# Reshaping a minibinder against a CopG-family protein

The starting design was a helical minibinder of 84 residues, which laid its second and third helices against a largely helical surface of the ribbon-helix-helix protein CopG domain-containing protein.

The target sequence, possibly one domain of the full protein: MKILSVRIDDDLDEKLSFLMARLKKKDKSSYIRQLLEKTLTEEMLEVLCKQVGEKDISAWKAAEIAGISLRRMMEELKKRNVSGYDEQAMKEDIEYALD

The starting binder sequence: SELMERNMEILSELMEELAEKLERLIEEGDEERAEKAKKLIDAIDAVLWYAPELLSEGPTEEQVKIMVEIQELAIEKSERVLAQ

Predicted structure:
Amino acid sequence: MKILSVRIDDDLDEKLSFLMARLKKKDKSSYIRQLLEKTLTEEMLEVLCKQVGEKDISAWKAAEIAGISLRRMMEELKKRNVSGYDEQAMKEDIEYALD
Amino acid sequence: SELMERNMEILSELMEELAEKLERLIEEGDEERAEKAKKLIDAIDAVLWYAPELLSEGPTEEQVKIMVEIQELAIEKSERVLAQ
Repeated sequence: MKILSVRIDDDLDEKLSFLMARLKKKDKSSYIRQLLEKTLTEEMLEVLCKQVGEKDISAWKAAEIAGISLRRMMEELKKRNVSGYDEQAMKEDIEYALD
Repeated sequence: SELMERNMEILSELMEELAEKLERLIEEGDEERAEKAKKLIDAIDAVLWYAPELLSEGPTEEQVKIMVEIQELAIEKSERVLAQ
């Protein structure tokens, strides 16, 4: 476990307090970790899906890096309409993974 | 196509059998074979998700052919793993 210390201004603290009250969050540290995990996951998926579309990594490898299933990675690729990823690319990924 | 749908049913059954085999491999401490089974299960799960999506979009004959080829490969690999 690591400690992260970050200074926040009054405006950010007010937003945090507003959300915690409305969403009935009791633990500030826990809520901040939840928000960070959500945001980092989305940012990772954006980067990884772009790399798959550019053929820098396979969908199988991207899923491994993101810590998600191949199915979830393929859902994300489809959701983002990643150019160049088609049935043939999927066949090649599956052939490689099952070899 | 009828073949794609039939293969989806076969793969669903094989995935259940593979899950049971994975549990046994984990209990036996066979990490190498457990890892292969897990990767195969993950691949089948992706194939089972993708095939209905493709069918709903009105696939070309070539897309159907490729999907059937993927399904048949997954079936073949599953049967080999289960036979071990």

All structures and binding changes described here were computed predictions, and none was measured.

On binder helix 2, D42 and A43 rested against target W60, D45 formed a salt bridge with target R71, and W49 lay across target R71, M74, E75 and K78. Binder E53 and E57 both paired with target K78. On helix 3, binder I66 and I70 covered the target from E87 to I94, while binder K77 reached target L98.

## The target surface around I94

The first variant combined E5->R, D42->A, E53->Q and I66->W, which together were predicted to favor binding. Binder I66 had touched target E87 and K91. The larger tryptophan kept K91, reached I94 and made a hydrogen bond to E95, something an isoleucine side chain cannot do.

On helix 2, A42 stayed against target W60 without holding a charge beside its ring, and Q53 replaced the salt bridge to target K78 with a hydrogen bond. Position 5, on helix 1, had no lasting contact before or after. No single mutation could be credited from this comparison, and all four passed into the parent sequence, the best design so far and the basis for the next variant.

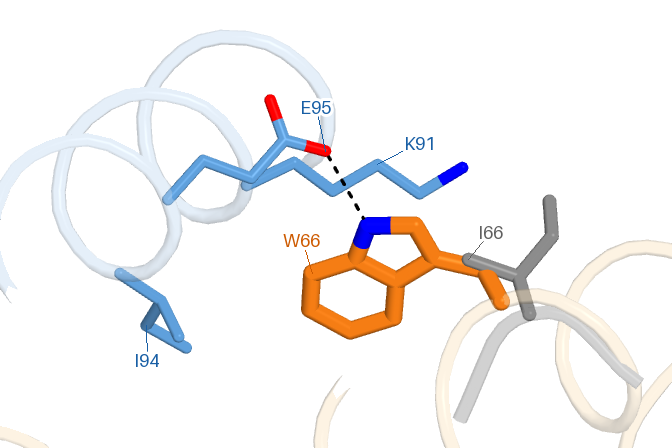
I66->W with the old binder laid onto the new pose, showing the old side chain in gray, the new one in orange, and target K91, I94 and E95 in blue. Each close-up shows one of several predicted models, with close polar atoms joined by dashes; a bond that most other predictions lack is treated as absent in the text.

The modelled grip of the V47->L variant on the target tightened. Valine at this helix 2 position had only grazed target I94, whereas leucine, longer by one carbon, settled against it. Elsewhere, binder I70 gained target E95, while binder A43 and K77 lost their packing against target A97 and L98, respectively. Better coverage of the hydrophobic I94 was a plausible reason for the gain, and L47 joined the parent sequence.

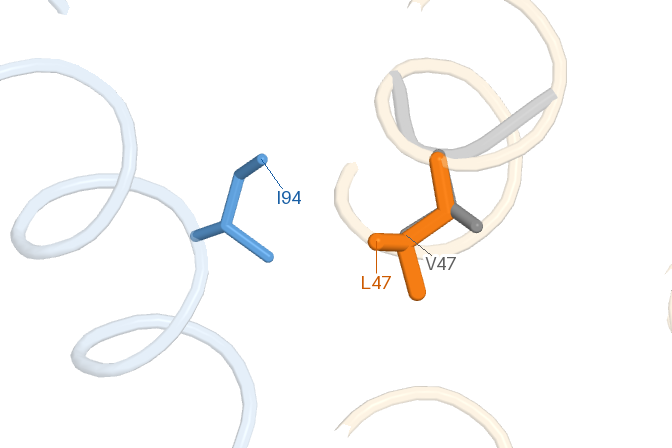
V47->L beside target I94.

With L47->V, Y50->R, L73->A and A74->L in place, the target was predicted to be engaged better than by the parent sequence. The restored V47 now packed against target I94, so that contact did not strictly require leucine. On helix 3, positions 73 and 74 swapped large and small side chains, and both stayed on target L98.

Binder R50 kept the tyrosine's contact with target M90, but lost its hydrogen bond to target E87 and brought a positive charge near target K78. That looked unfavorable, although binder K39 gained packing against target W60 and Y96. The contacts did not clearly explain the improvement. All four mutations were carried forward.

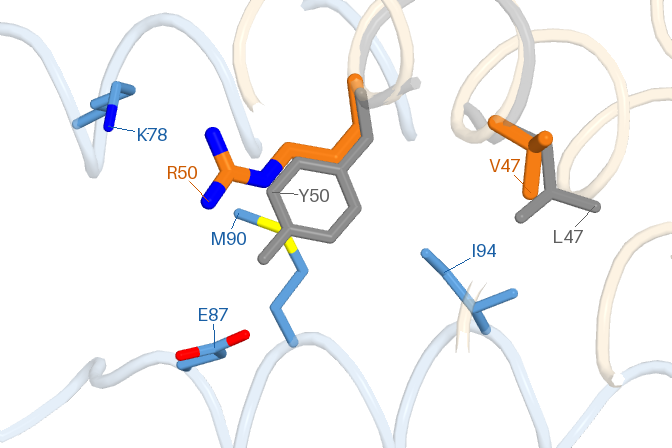
Y50->R and L47->V with target K78, E87, M90 and I94.

## Packing at target W60 and L98

The A42->K variant was predicted to bind far worse, and no reliable bound arrangement emerged for it. In the parent sequence, the methyl group of A42 sat against target W60 and L70. A long, charged lysine probably could not fit against these hydrophobic side chains, and the mutation was dropped.

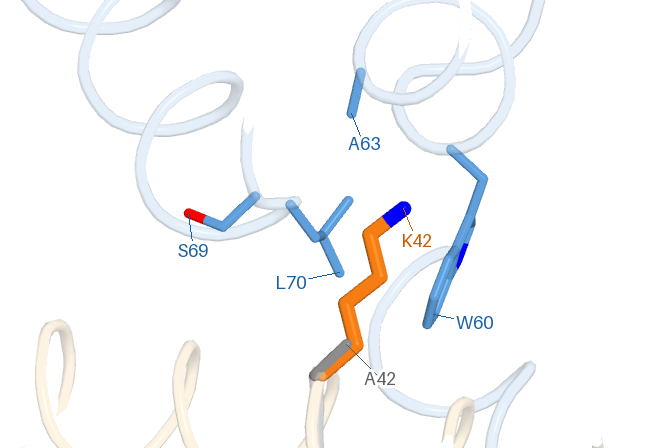
A42->K laid onto the earlier design's pose, near target W60, A63, S69 and L70.

When I70->H was applied to the binder, predicted binding fell steeply. From helix 3, I70 had contacted target I94, E95 and L98, whereas the histidine variant could not be placed with confidence. A flat, polar ring was presumably a poor substitute for a branched hydrocarbon next to I94 and L98. The parent sequence kept its isoleucine.

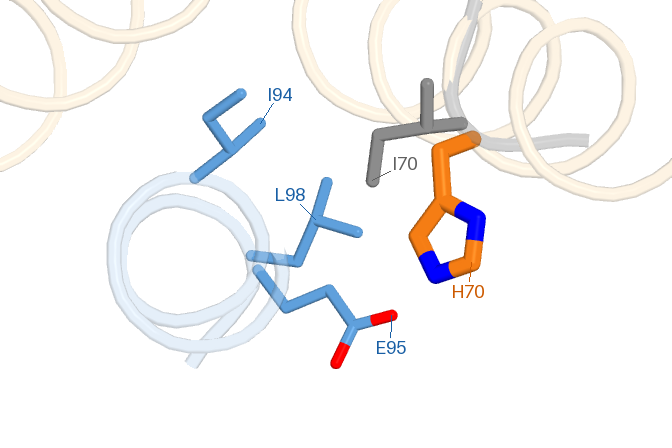
I70->H laid onto the earlier design's pose, with target I94, E95 and L98.

Together, A42->Y, E57->Q, W66->K and K77->R strongly disfavored binding in the prediction, leaving no dependable model of the complex. Tyrosine may have crowded target W60 and L70, and glutamine could not preserve the salt bridge to target K78. Lysine at 66 put a positive charge where tryptophan had lain against target K91, while arginine replaced a lysine that had hydrogen-bonded to the backbone of target L98. These effects could not be separated, and none of the mutations was kept.

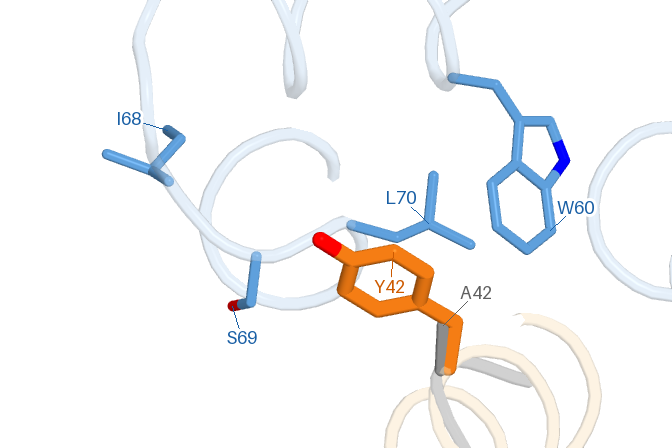
A42->Y laid onto the earlier design's pose, among target W60, I68, S69 and L70.

## The target helix from R71 to K78

The computed grip of the variant carrying D45->S, W49->E, A51->V and W66->Q loosened greatly, and its position on the target was uncertain. Serine removed the charge that had paired with target R71. Both interface tryptophans also disappeared, W49 from its broad seat on the target's R71 to K78 stretch and W66 from target K91 and E95. Binder A51 had made no regular contact. The loss of aromatic surface and a salt bridge together offered a likely explanation, and the variant was set aside.

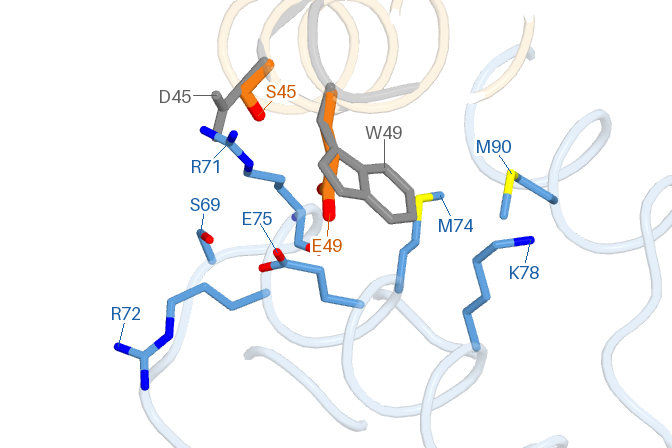
W49->E and D45->S laid onto the earlier design's pose, with target residues including R71, M74, E75 and K78.

The variant with A42->S, W49->Y, P52->S and W66->I was expected to bind far worse, although it still took up a defined position. Binder Y49 held on to target R71, M74 and E75 but no longer reached K78 or M90, suggesting that a single ring covered too little of this surface. Binder S42 only brushed target W60 and L70, and I66 lay against target E87, Q88 and K91 without the hydrogen bond to E95. Position 52 had no persistent contact as either residue. The loss could not be assigned to one mutation, and the parent sequence stood.

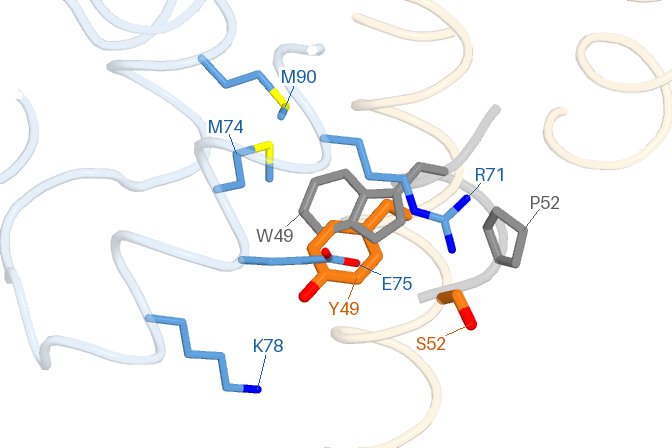
W49->Y and P52->S, shown with target R71, M74, E75, K78 and M90.

With W49->Q alone in place, the target was predicted to be engaged far more weakly, and no convincing complex formed. This variant isolated position 49. The tryptophan had spanned target M74 and M90 along with R71, E75 and K78, charged residues whose carbon stems can also pack against a ring. Glutamine can form hydrogen bonds, but it probably lacked the broad nonpolar face needed here. W49 was retained.

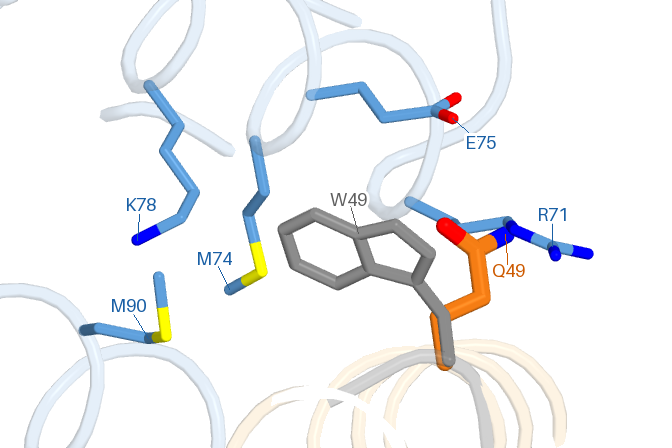
W49->Q laid onto the earlier design's pose, facing target R71, M74, E75, K78 and M90.

When L40->G, D45->I, I70->V and K77->A were applied, computed binding dropped sharply and the binder had no clear placement. L40 had only skimmed target A97, but glycine may have destabilized helix 2. Isoleucine at 45 gave up the salt bridge to target R71, valine shortened the side chain facing target I94 and L98, and alanine removed the amino group available to the L98 backbone. Any of these could have contributed, and all were discarded.

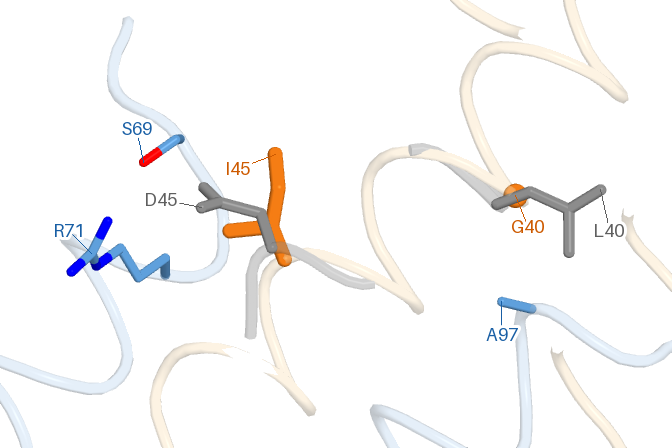
D45->I and L40->G laid onto the earlier design's pose, with target S69, R71 and A97.

## The two tryptophan sites

W66->I within binder helix 3 was predicted to disfavor binding, a plain rather than drastic loss. The isoleucine touched target E87, Q88 and K91 but could not hydrogen-bond to E95. The binder also shifted, so that its A43 met target W60 in place of A42 and its K39 lost packing against target Y96 and A97. By restoring the starting residue alone, this variant showed that the predictions preferred tryptophan in this background, perhaps because it combined packing with a hydrogen bond. W66 stayed.

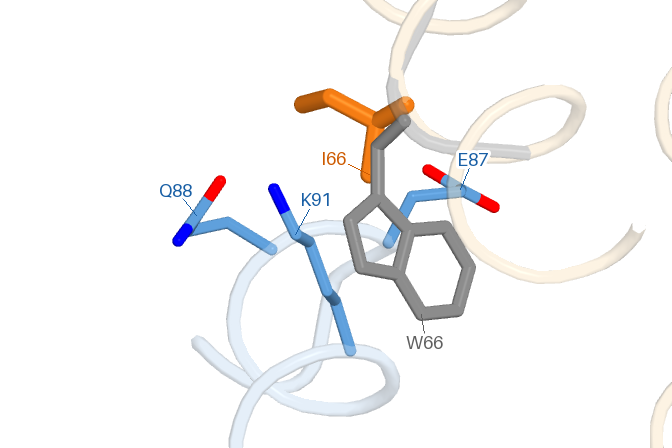
W66->I with the old binder laid onto the new pose, beside target E87, Q88 and K91.

The predicted grip of the variant combining W49->K, Q53->W, Q63->K and W66->Q slackened severely, with no trustworthy pose. Lysine at 49 placed a positive charge at a site bordered by target R71 and K78, and glutamine at 66 removed the ring that had covered target K91. Binder Q53 had leaned on target K78, while Q63 had scarcely reached target E87. A new tryptophan at 53 did not rescue the combination, which was not adopted.

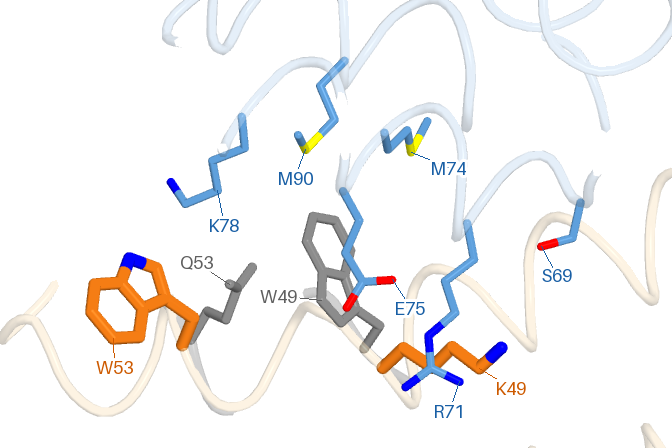
W49->K and Q53->W laid onto the earlier design's pose, with target residues including R71, M74, E75 and K78.

With W49->E as the only mutation, modelled engagement was far poorer than for the parent sequence, and the complex was ill defined. Glutamate might have seemed a match for target R71 and K78, but the site also held the acidic E75 and the hydrophobic M74 and M90. Since neutral glutamine had also fared badly, losing the large ring probably mattered more than adding the charge. The parent sequence was unchanged.

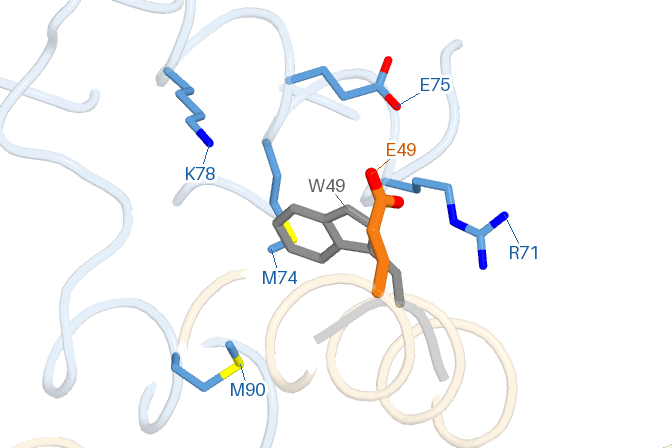
W49->E with target R71, M74, E75, K78 and M90.

The variant bearing A42->T, A43->E, W66->H and L74->K was expected to bind much worse and found no settled position. Threonine added a polar branch against target W60 and L70, and histidine offered target K91 a smaller ring. The other mutations brought charges to nonpolar sites, since A43 had sat at the edge of target W60, I94 and A97, and L74 had rested on target L98. The cost of shielding those charges from water may have contributed. The set was not carried forward.

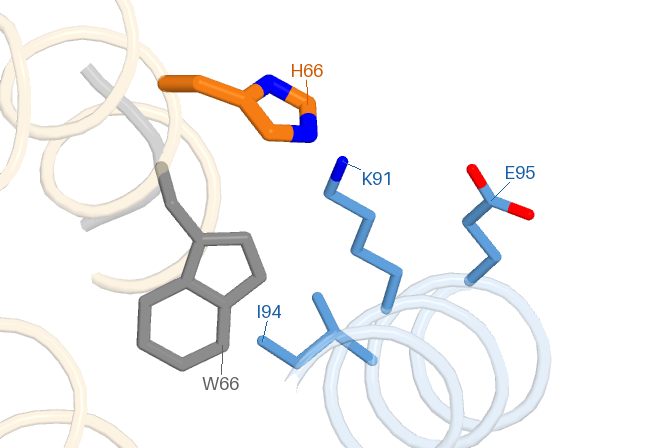
W66->H with target K91, I94 and E95.

When W66->E was applied by itself, predicted binding went far down, and no pose could be assigned reliably. Glutamate could in principle pair with target K91, but it lacked the ring and replaced a hydrogen-bond donor with a charge likely to repel target E95. That may explain why it cost more than isoleucine had at the same position. Tryptophan was kept.

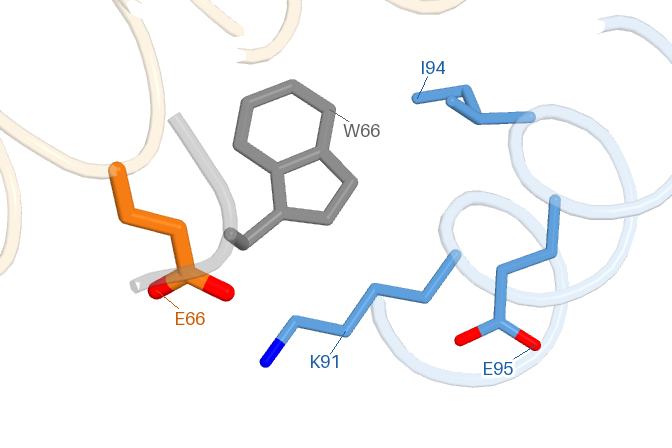
W66->E beside target K91, I94 and E95.

## Along binder helix 2

K39->L, R50->P, Q53->K and A73->S together were computed to disfavor binding strongly. Binder L39 kept target W60 but lost Y96 and A97, which the longer lysine had reached. P50 lost contact with target M90, K53 hardly met the like-charged target K78, and S73 remained on target L98. The binder shifted, pulling both A46 and W49 off target M74. Proline lacks the backbone hydrogen-bond donor that a helix uses, so it may have distorted helix 2, though it was not tested alone. The variant was dropped.

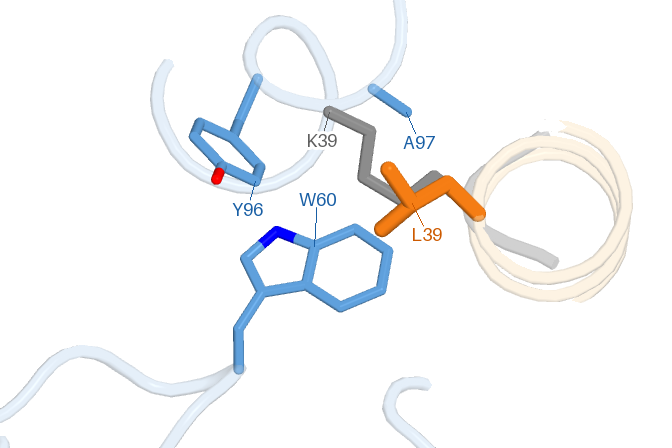
K39->L with target W60, Y96 and A97.

## The interface as a whole

The best design was the third variant, predicted to bind far better than the start. It carried E5->R, D42->A, Y50->R, E53->Q, I66->W, L73->A and A74->L, with position 47 back at valine.

The final binder sequence: SELMRRNMEILSELMEELAEKLERLIEEGDEERAEKAKKLIAAIDAVLWRAPQLLSEGPTEEQVKWMVEIQEALIEKSERVLAQ

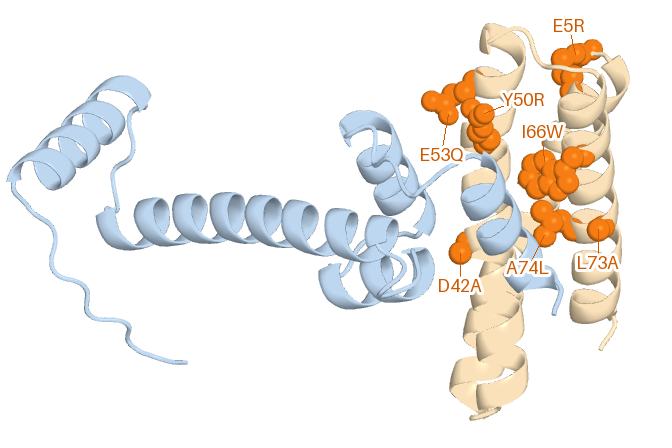
The whole final complex, with the target in pale blue, the binder in pale orange and side chains that differ from the start as orange spheres.

Single mutations gave the firmest evidence of what this target wanted. The predictions favored tryptophan at binder position 49, spread over the surface around target M74, and another at 66, packed against target K91 and bonded to E95. They also favored isoleucine at 70 against target I94 and L98, and a small alanine at 42 beside target W60 and L70. Position 47 suited an aliphatic side chain that reached target I94.

Other features were tested only in combinations. These included acidic D45 and E57 opposite target R71 and K78, the long K39 across target W60, Y96 and A97, and nonpolar A73 and L74 on target L98, whose backbone accepted a hydrogen bond from binder K77.

The predictions disfavored smaller or charged replacements for either tryptophan, a polar ring at 70 and a long, charged residue at 42. Less directly, they argued against glycine or proline substitutions in helix 2 and new charges at binder positions 43 and 74.